Mutating a nanobody against a DUF4442 protein

Our starting design is a 114-residue nanobody, modelled against a sheet and its neighbouring loops on a DUF4442 domain-containing protein from Cellvibrionaceae. Every structure here is computed, and every effect on binding is a prediction of how well the interface holds together, with nothing measured.

The target sequence is: MTTDQPAMTIDIIEKMGARILSLDDNRVTATMPLAPNVNHVGTMYAGSLFTLAEFPAGALFVRRVDTRKILPIVAEVKIRFRRPALTDVFMSLEIAEAEFERLQRETLAEGKSSLINHQELTDTNGEVVAIAEARYVWLKAP

The starting nanobody is: DVQLQESGGGLVQAGGSLRLSCAASGSISDLIAMGWWRQAPGKEREFVARILKDGSTLLADSVKGRFTISIDSAENTLALQMNRLKPEDTAVYYCFASRGRAYWGQGTQVTVSS

Structure prediction before any mutation:
């Protein structure tokens, strides 16, 4: 990842130990380590799982927009916890080029556009530990 | 996406060996893990083994000492060597691979007769 360090550094996410594993124009993968994120019962803290589901989209979107013209936001995240997370946890978000083109075209023409994405959070053994549905909104800047 | 194809299943007598293979294709350059689960009729699926990108492995207690997991990174082929098979190892074996999202094969039947 060849990003400006200050723009990609969020102190609380760094303290959690979360990392972007890969990032290109259409896909981001990220991880949340278990050790610093263990709750009082020995599984991953639910807030850390939510953070993993939420934070990687921003890294992807900033590669795709001119922020003087378009402001991407996360409008809603619904997360369902399926099973205890007992290892490091991973996510992947991929958005097709055609979807990015639609988002840009509709936002500039209509003032806003949206996208719903479904994401699985998985452990090192292939288990889905949580499922997230995120609604992203792109807004035309004033 | 990742596509997975298992092979190598079949019928074997107790005490025998089988080698399962799982070929991975598609968007596989950034796989995090590959491994195997199994499911016997009427039972919950059960973890068997996995290997991480750094080569570290984990095997279920029920197969330690009998099964070995390995990967041929040049061919992107996962293998499960199963020795000293028991009737209790009878199941459909499913390969998985993870890029953060997990992908699964269709499964291959292993039947161990007594």
């Amino acid at each position: 990842m060849t990003t400006d360090q200050p723009a990609m550094t969020i102190d609380i996410i760094e303290k959690m130990g979360a990392r972007i594993l890969s990032l290109d124009d259409n896909r981001v993968t990220a991880t949340m380590p278990l050790a610093p994120n263990v709750n009082h019962v020995g599984t991953m803290y639910a807030g850390s799982l939510f953070t993993l589901a939420e934070f990687p989209a921003g890294a992807l979107f900033v590669r795709r927009v001119d922020t003087r013209k378009i402001l991407p936001i996360v409008a809603e995240v619904k997360i369902r916890f399926r099973r205890p997370a007992l290892t490091d946890v991973f996510m992947s978000l991929e958005i097709a080029e055609a979807e990015f083109e639609r988002l840009q075209r509709e936002t500039l023409a209509e003032g806003k556009s949206s996208l719903i994405n479904h994401q699985e959070l998985t452990d090192t053994n292939g288990e889905v530990v949580a499922i997230a549905e995120a609604r992203y909104v792109w807004l035309k800047a004033p | 996406d990742v596509q997975l194809q298992e092979s190598g299943g079949g019928l074997v007598q107790a005490g025998g060996s089988l080698r399962l293979s799982c070929a991975a294709s598609g968007s596989i350059s950034d796989l995090i893990a590959m491994g195997w689960w199994r499911q016997a009729p009427g039972k919950e699926r059960e973890f068997v083994a996995r290997i991480l990108k750094d080569g570290s492995t984990l095997l279920a207690d029920s197969v330690k000492g009998r099964f070995t997991i390995s990967i041929d990174s040049a061919e992107n082929t996962l293998a499960l060597q199963m020795n000293r098979l028991k009737p209790e190892d009878t199941a459909v074996y499913y390969c998985f691979a993870s890029r953060g999202r997990a992908y699964w094969g269709q499964g291959t039947q292993v039947t161990v007769s007594s």

Numbering runs straight along each chain, with no antibody scheme. The target's loop from T124 to E127 sits against the nanobody's framework, CDR2 and CDR3. Binder W37 hydrogen-bonds to the backbone of target N125, binder F47, R50 and F96 pack against that asparagine, and binder R45 forms a salt bridge with target E127. CDR1 and CDR3 also reach the target's strands, around L21, R27, F90 and T122. Each trial is compared with the reference, meaning the best design so far.

Trial 1. We begin with D30W and L58Y. Binder D30, in CDR1, forms a salt bridge with target R27, while L58, in CDR2, only grazes target N125. Predicted binding is much weaker, and the variant has no reliable placement on the target. Trading a charge pair for a bulky ring is a plausible cause, but the tyrosine could also contribute.

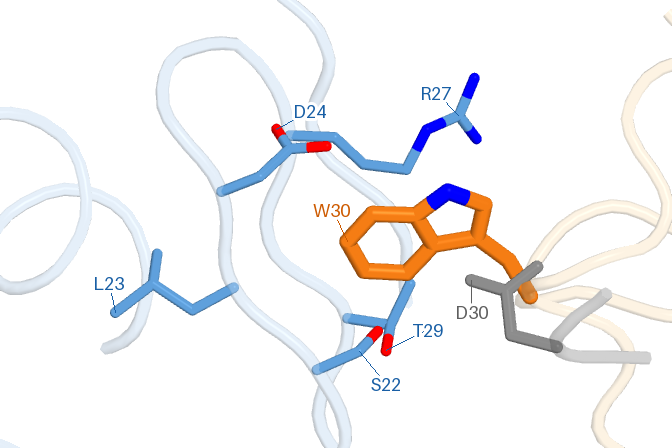
D30W is shown near target S22, D24 and R27, with the old side chain in gray, the new one in orange and target residues in blue. In every panel, a dashed line is a polar contact in that particular model; the discussion ignores those that don't recur across predictions.

Trial 2. Next come I32G and F96L. Binder I32, in CDR1, rests on target L21 and F90, and F96, in CDR3, lies against target N125 and G126. The pair is predicted to be very harmful, leaving the binding mode uncertain. Both mutations remove nonpolar surface, so packing may suffer at either site.

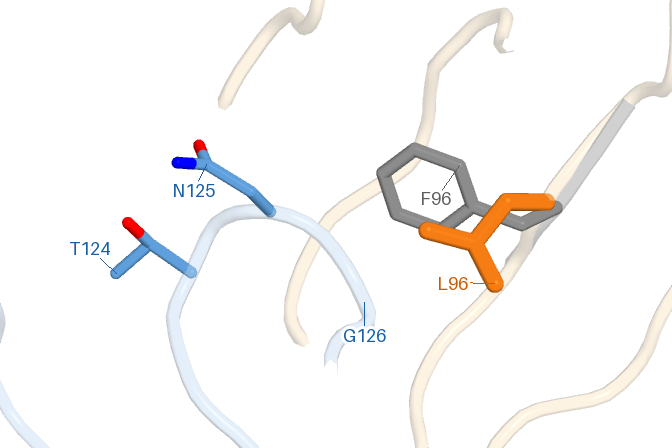
F96L is overlaid on the reference pose beside target T124, N125 and G126.

Trial 3. F96S and A102H both fall in CDR3, where the original residues touch target G126 and the phenylalanine also covers target N125. Predicted binding is greatly reduced, and no convincing complex forms. Serine cannot supply a ring's flat surface and histidine may crowd the loop, though we cannot separate these effects.

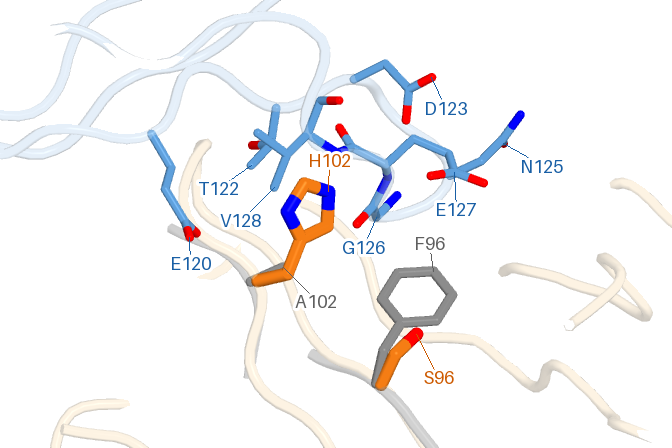
A102H and F96S are overlaid on the reference pose near target T122, N125, G126 and E127.

Trial 4. Here L58M accompanies F96P, changing the binder's light contact with target N125 and its ring against target N125 and G126. The result is much weaker predicted binding, without a dependable pose. Proline removes the ring and a backbone hydrogen-bond donor, which could disturb the base of CDR3; the methionine's share is unknown.

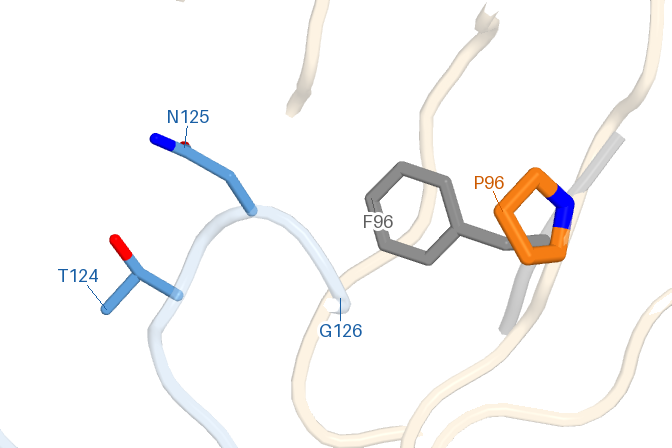
F96P is overlaid on the reference pose next to target T124, N125 and G126.

Trial 5. Now take A102V alone, at the CDR3 alanine that rests on target G126. Predicted binding is stronger, and this variant becomes the reference. Valine keeps that contact and also reaches target T122. Elsewhere, binder D30 gains a hydrogen bond to target S22, binder R50 meets target T124, and binder R99 meets target T29. A glycine leaves its backbone exposed and a threonine offers a methyl group, so a compact nonpolar branch probably fills the space between them and seats the nanobody more snugly.

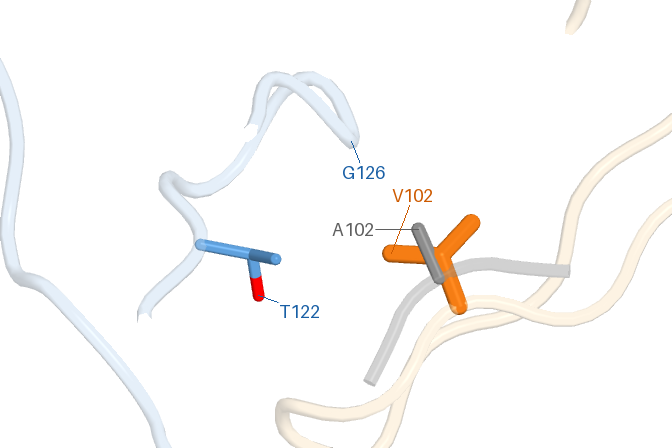
A102V is shown with target T122 and G126.

Trial 6. With V102 carried forward, we try I32W, at the CDR1 isoleucine that packs against target F90. This mutation is predicted to be strongly harmful, and the nanobody has no clear position. An aromatic partner might seem to suit phenylalanine, but the site likely needs a closer match to isoleucine's size and shape.

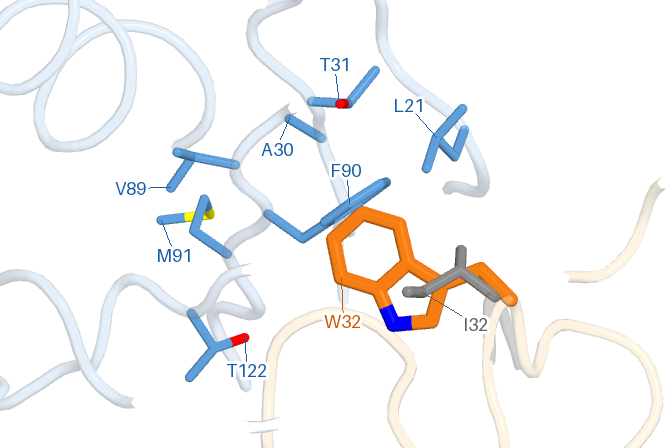
I32W is overlaid on the reference pose among target L21, T31, F90 and M91.

Trial 7. S98A removes a hydroxyl from a CDR3 serine that just brushes target T122. Predicted binding is sharply reduced, with no trustworthy pose. So slight a contact does not explain this. The hydroxyl may help shape CDR3, but that is conjecture.

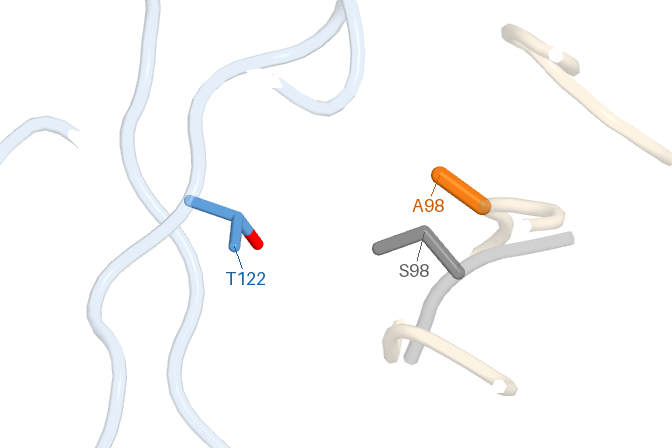
S98A is shown beside target T122.

Trial 8. L31F and I32Y put adjacent rings into CDR1. Binder L31 has no consistent contact with the target, whereas I32 leans on target F90. Together they make predicted binding far weaker, and the docking is unresolved. Tyrosine may fit poorly in isoleucine's space, and phenylalanine could alter the loop itself.

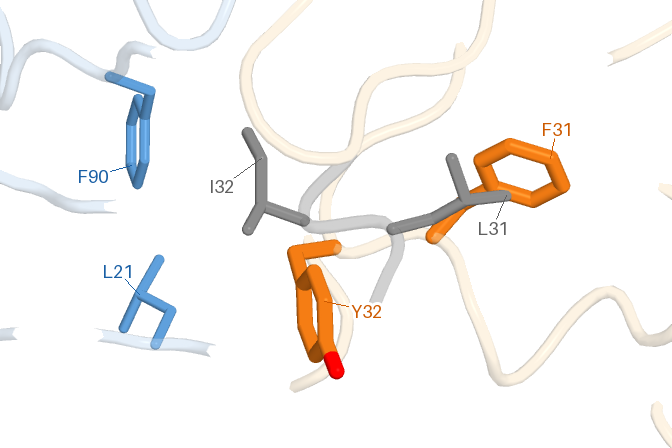
I32Y and L31F are overlaid on the reference pose near target L21 and F90.

Trial 9. We pair I32D with G100F. The binder's isoleucine contacts target F90, and its CDR3 glycine makes a backbone hydrogen bond to target T122. The combination is predicted to be very harmful and yields no credible pose. Aspartate brings charge to a nonpolar contact, while phenylalanine adds bulk where the backbone comes close to the target. Either could be enough.

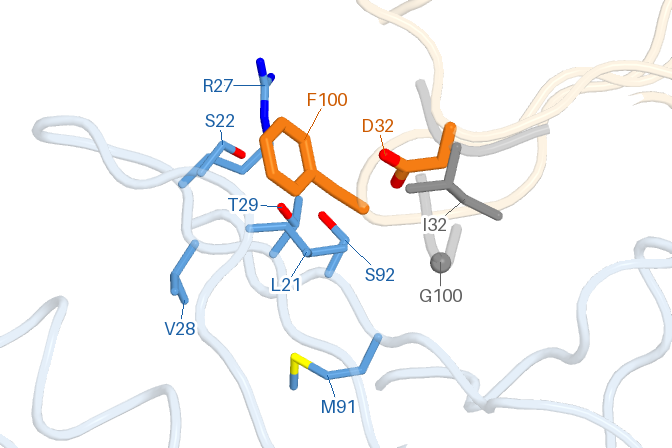
G100F and I32D are overlaid on the reference pose near target L21, R27, T29 and S92.

Trial 10. V102Q replaces the binder valine lying against target T122 and G126. Predicted binding drops steeply, and the placement becomes uncertain. Glutamine is longer and polar. Since alanine is accommodated and valine does better, this spot seems to prefer a small nonpolar side chain.

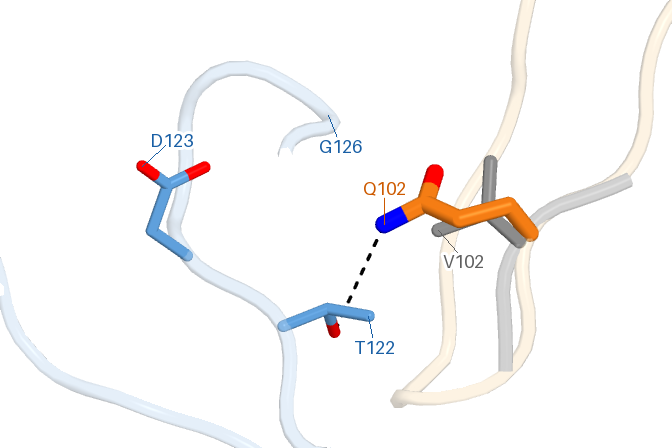
V102Q is shown with target T122, D123 and G126.

Trial 11. I32Y now appears by itself, again changing the binder's contact with target F90. Predicted binding is much weaker, with no settled pose, so the tyrosine does harm even without L31F. As with tryptophan, a large flat ring probably cannot reproduce the fit of a branched aliphatic group.

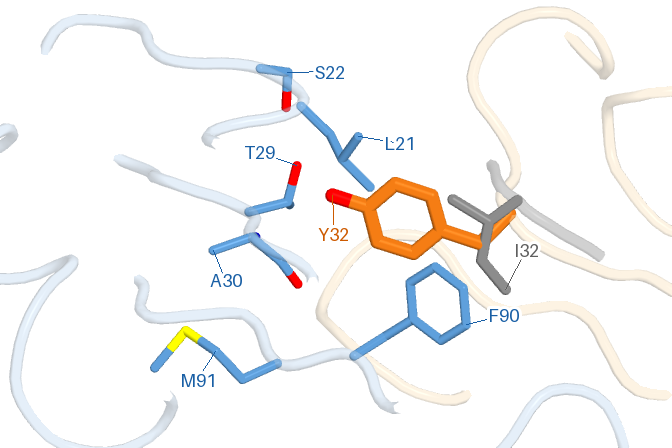
I32Y is overlaid on the reference pose near target L21, T29, F90 and M91.

Trial 12. G100M gives a side chain to the binder glycine whose backbone bonds to target T122. It is predicted to be highly harmful, and no reliable complex emerges. Even flexible methionine is not accommodated, which suggests that space is tight or that the loop needs backbone angles easiest for glycine. Either explanation would also fit G100F.

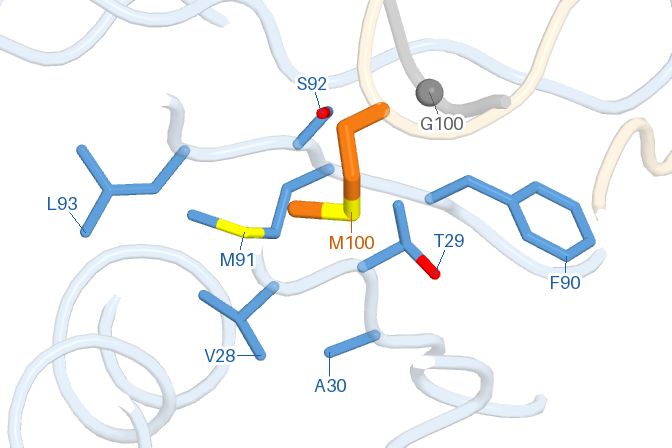
G100M is overlaid on the reference pose near target T29, F90, M91 and S92.

Trial 13. Consider S27R with R99L. Binder S27, in CDR1, makes only glancing contact with target R27. Binder R99, in CDR3, packs against target R27, T29 and S92, bringing two positive charges close together. Predicted binding is improved, and both mutations enter the reference. The binder's new R27 forms salt bridges with target D24 and E94, although it too lies near target R27. Binder L99 gives up the old packing but makes a backbone hydrogen bond to target R27. Positive charge has apparently moved to a place where acidic partners can offset the repulsion. Neither mutation is tested alone, so the credit belongs to the pair.

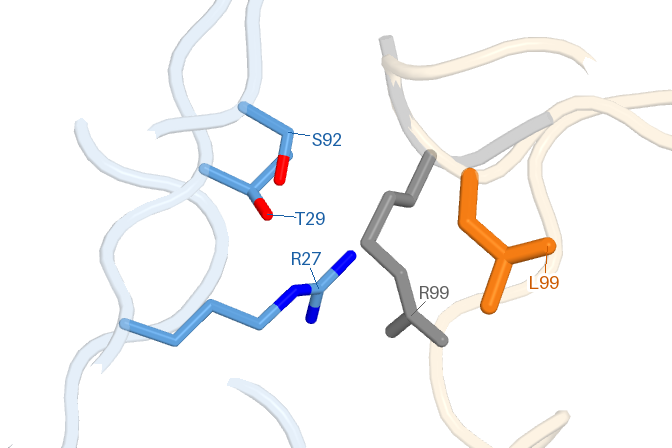
R99L is shown with target R27, T29 and S92.

Trial 14. On this reference, I32G and F96G remove the binder side chains that meet target F90 and target N125 and G126, respectively. Predicted binding is greatly reduced, and the pose is ill defined. Lost packing and a more flexible backbone are both reasonable explanations, at either position.

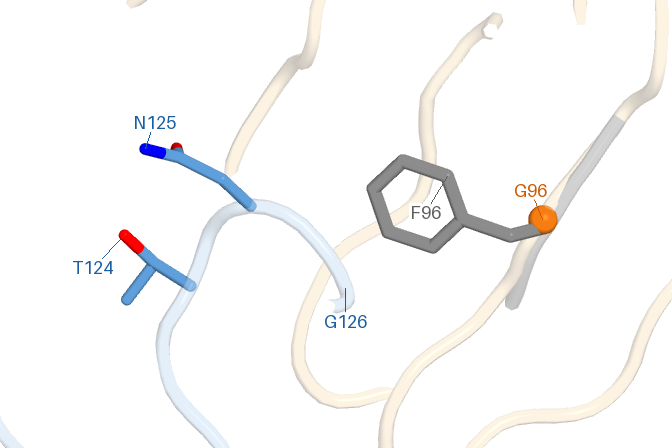
F96G is overlaid on the reference pose beside target T124, N125 and G126.

Trial 15. L52S shortens the CDR2 leucine that sits against target T124. Much weaker binding is predicted. The serine is left with only a faint contact to that threonine. Although threonine carries a hydroxyl, what seems to count here is a nonpolar side chain long enough to cover it.

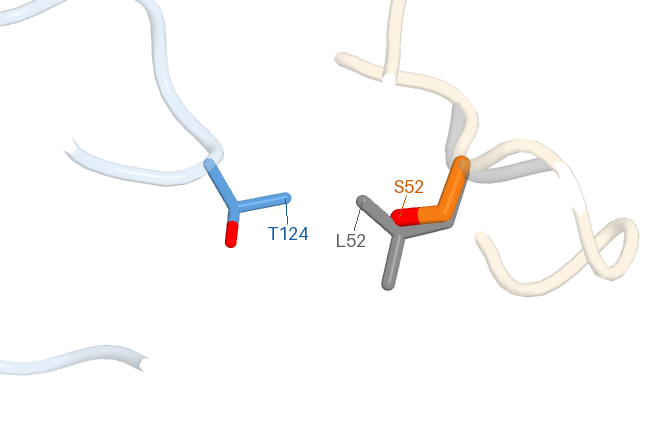
L52S is shown next to target T124.

Trial 16. R27E and S98P change the binder arginine that pairs with target D24 and E94 and the binder serine that skims target T122. They are predicted to be very harmful, leaving no dependable binding mode. Glutamate would face two acidic residues, and proline both removes the hydroxyl and constrains CDR3. We cannot assign the loss to one of them.

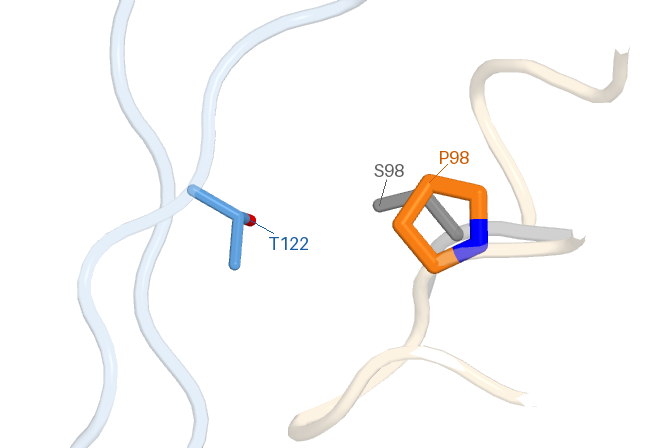
S98P is overlaid on the reference pose near target T122.

The best design is the one from trial 13, carrying S27R, R99L and A102V. Its predicted binding is far stronger than that of the starting design, and its interface is modelled with confidence.

Its sequence is: DVQLQESGGGLVQAGGSLRLSCAASGRISDLIAMGWWRQAPGKEREFVARILKDGSTLLADSVKGRFTISIDSAENTLALQMNRLKPEDTAVYYCFASLGRVYWGQGTQVTVSS

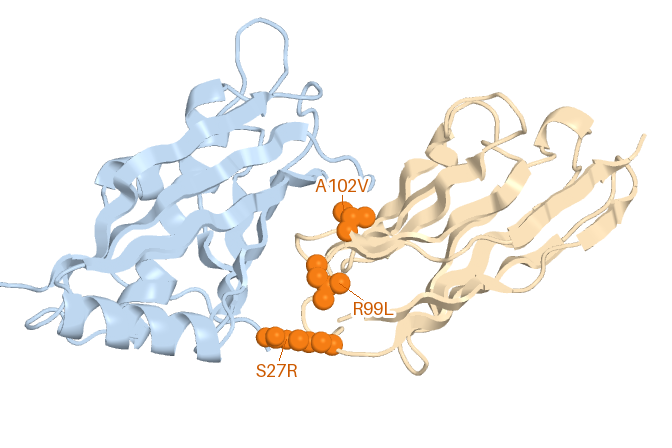
The whole final complex shows the target in pale blue, the binder in pale orange and the side chains that differ from the start as orange spheres.

So what does this target want? Around its T124 to E127 loop, the predictions favor close packing: a small branched nonpolar residue at binder 102 and leucine at binder 52. Binder W37, F47, R50 and F96 surround target N125, with the tryptophan and arginine supplying hydrogen bonds. The first three are never mutated, and F96 changes only alongside other residues, so their individual importance is less certain.

On the strands, the predictions favor isoleucine at binder 32 against target F90, glycine at binder 100 for the backbone bond to target T122, and serine at binder 98, for reasons the contacts leave open. Around target R27, they favor keeping binder D30 and combining a neutral leucine at binder 99 with an arginine at binder 27 that reaches target D24 and E94. They argue against large rings at binder 32, bulk at 100, a long polar side chain at 102, a short polar one at 52, and loss of the serine at 98.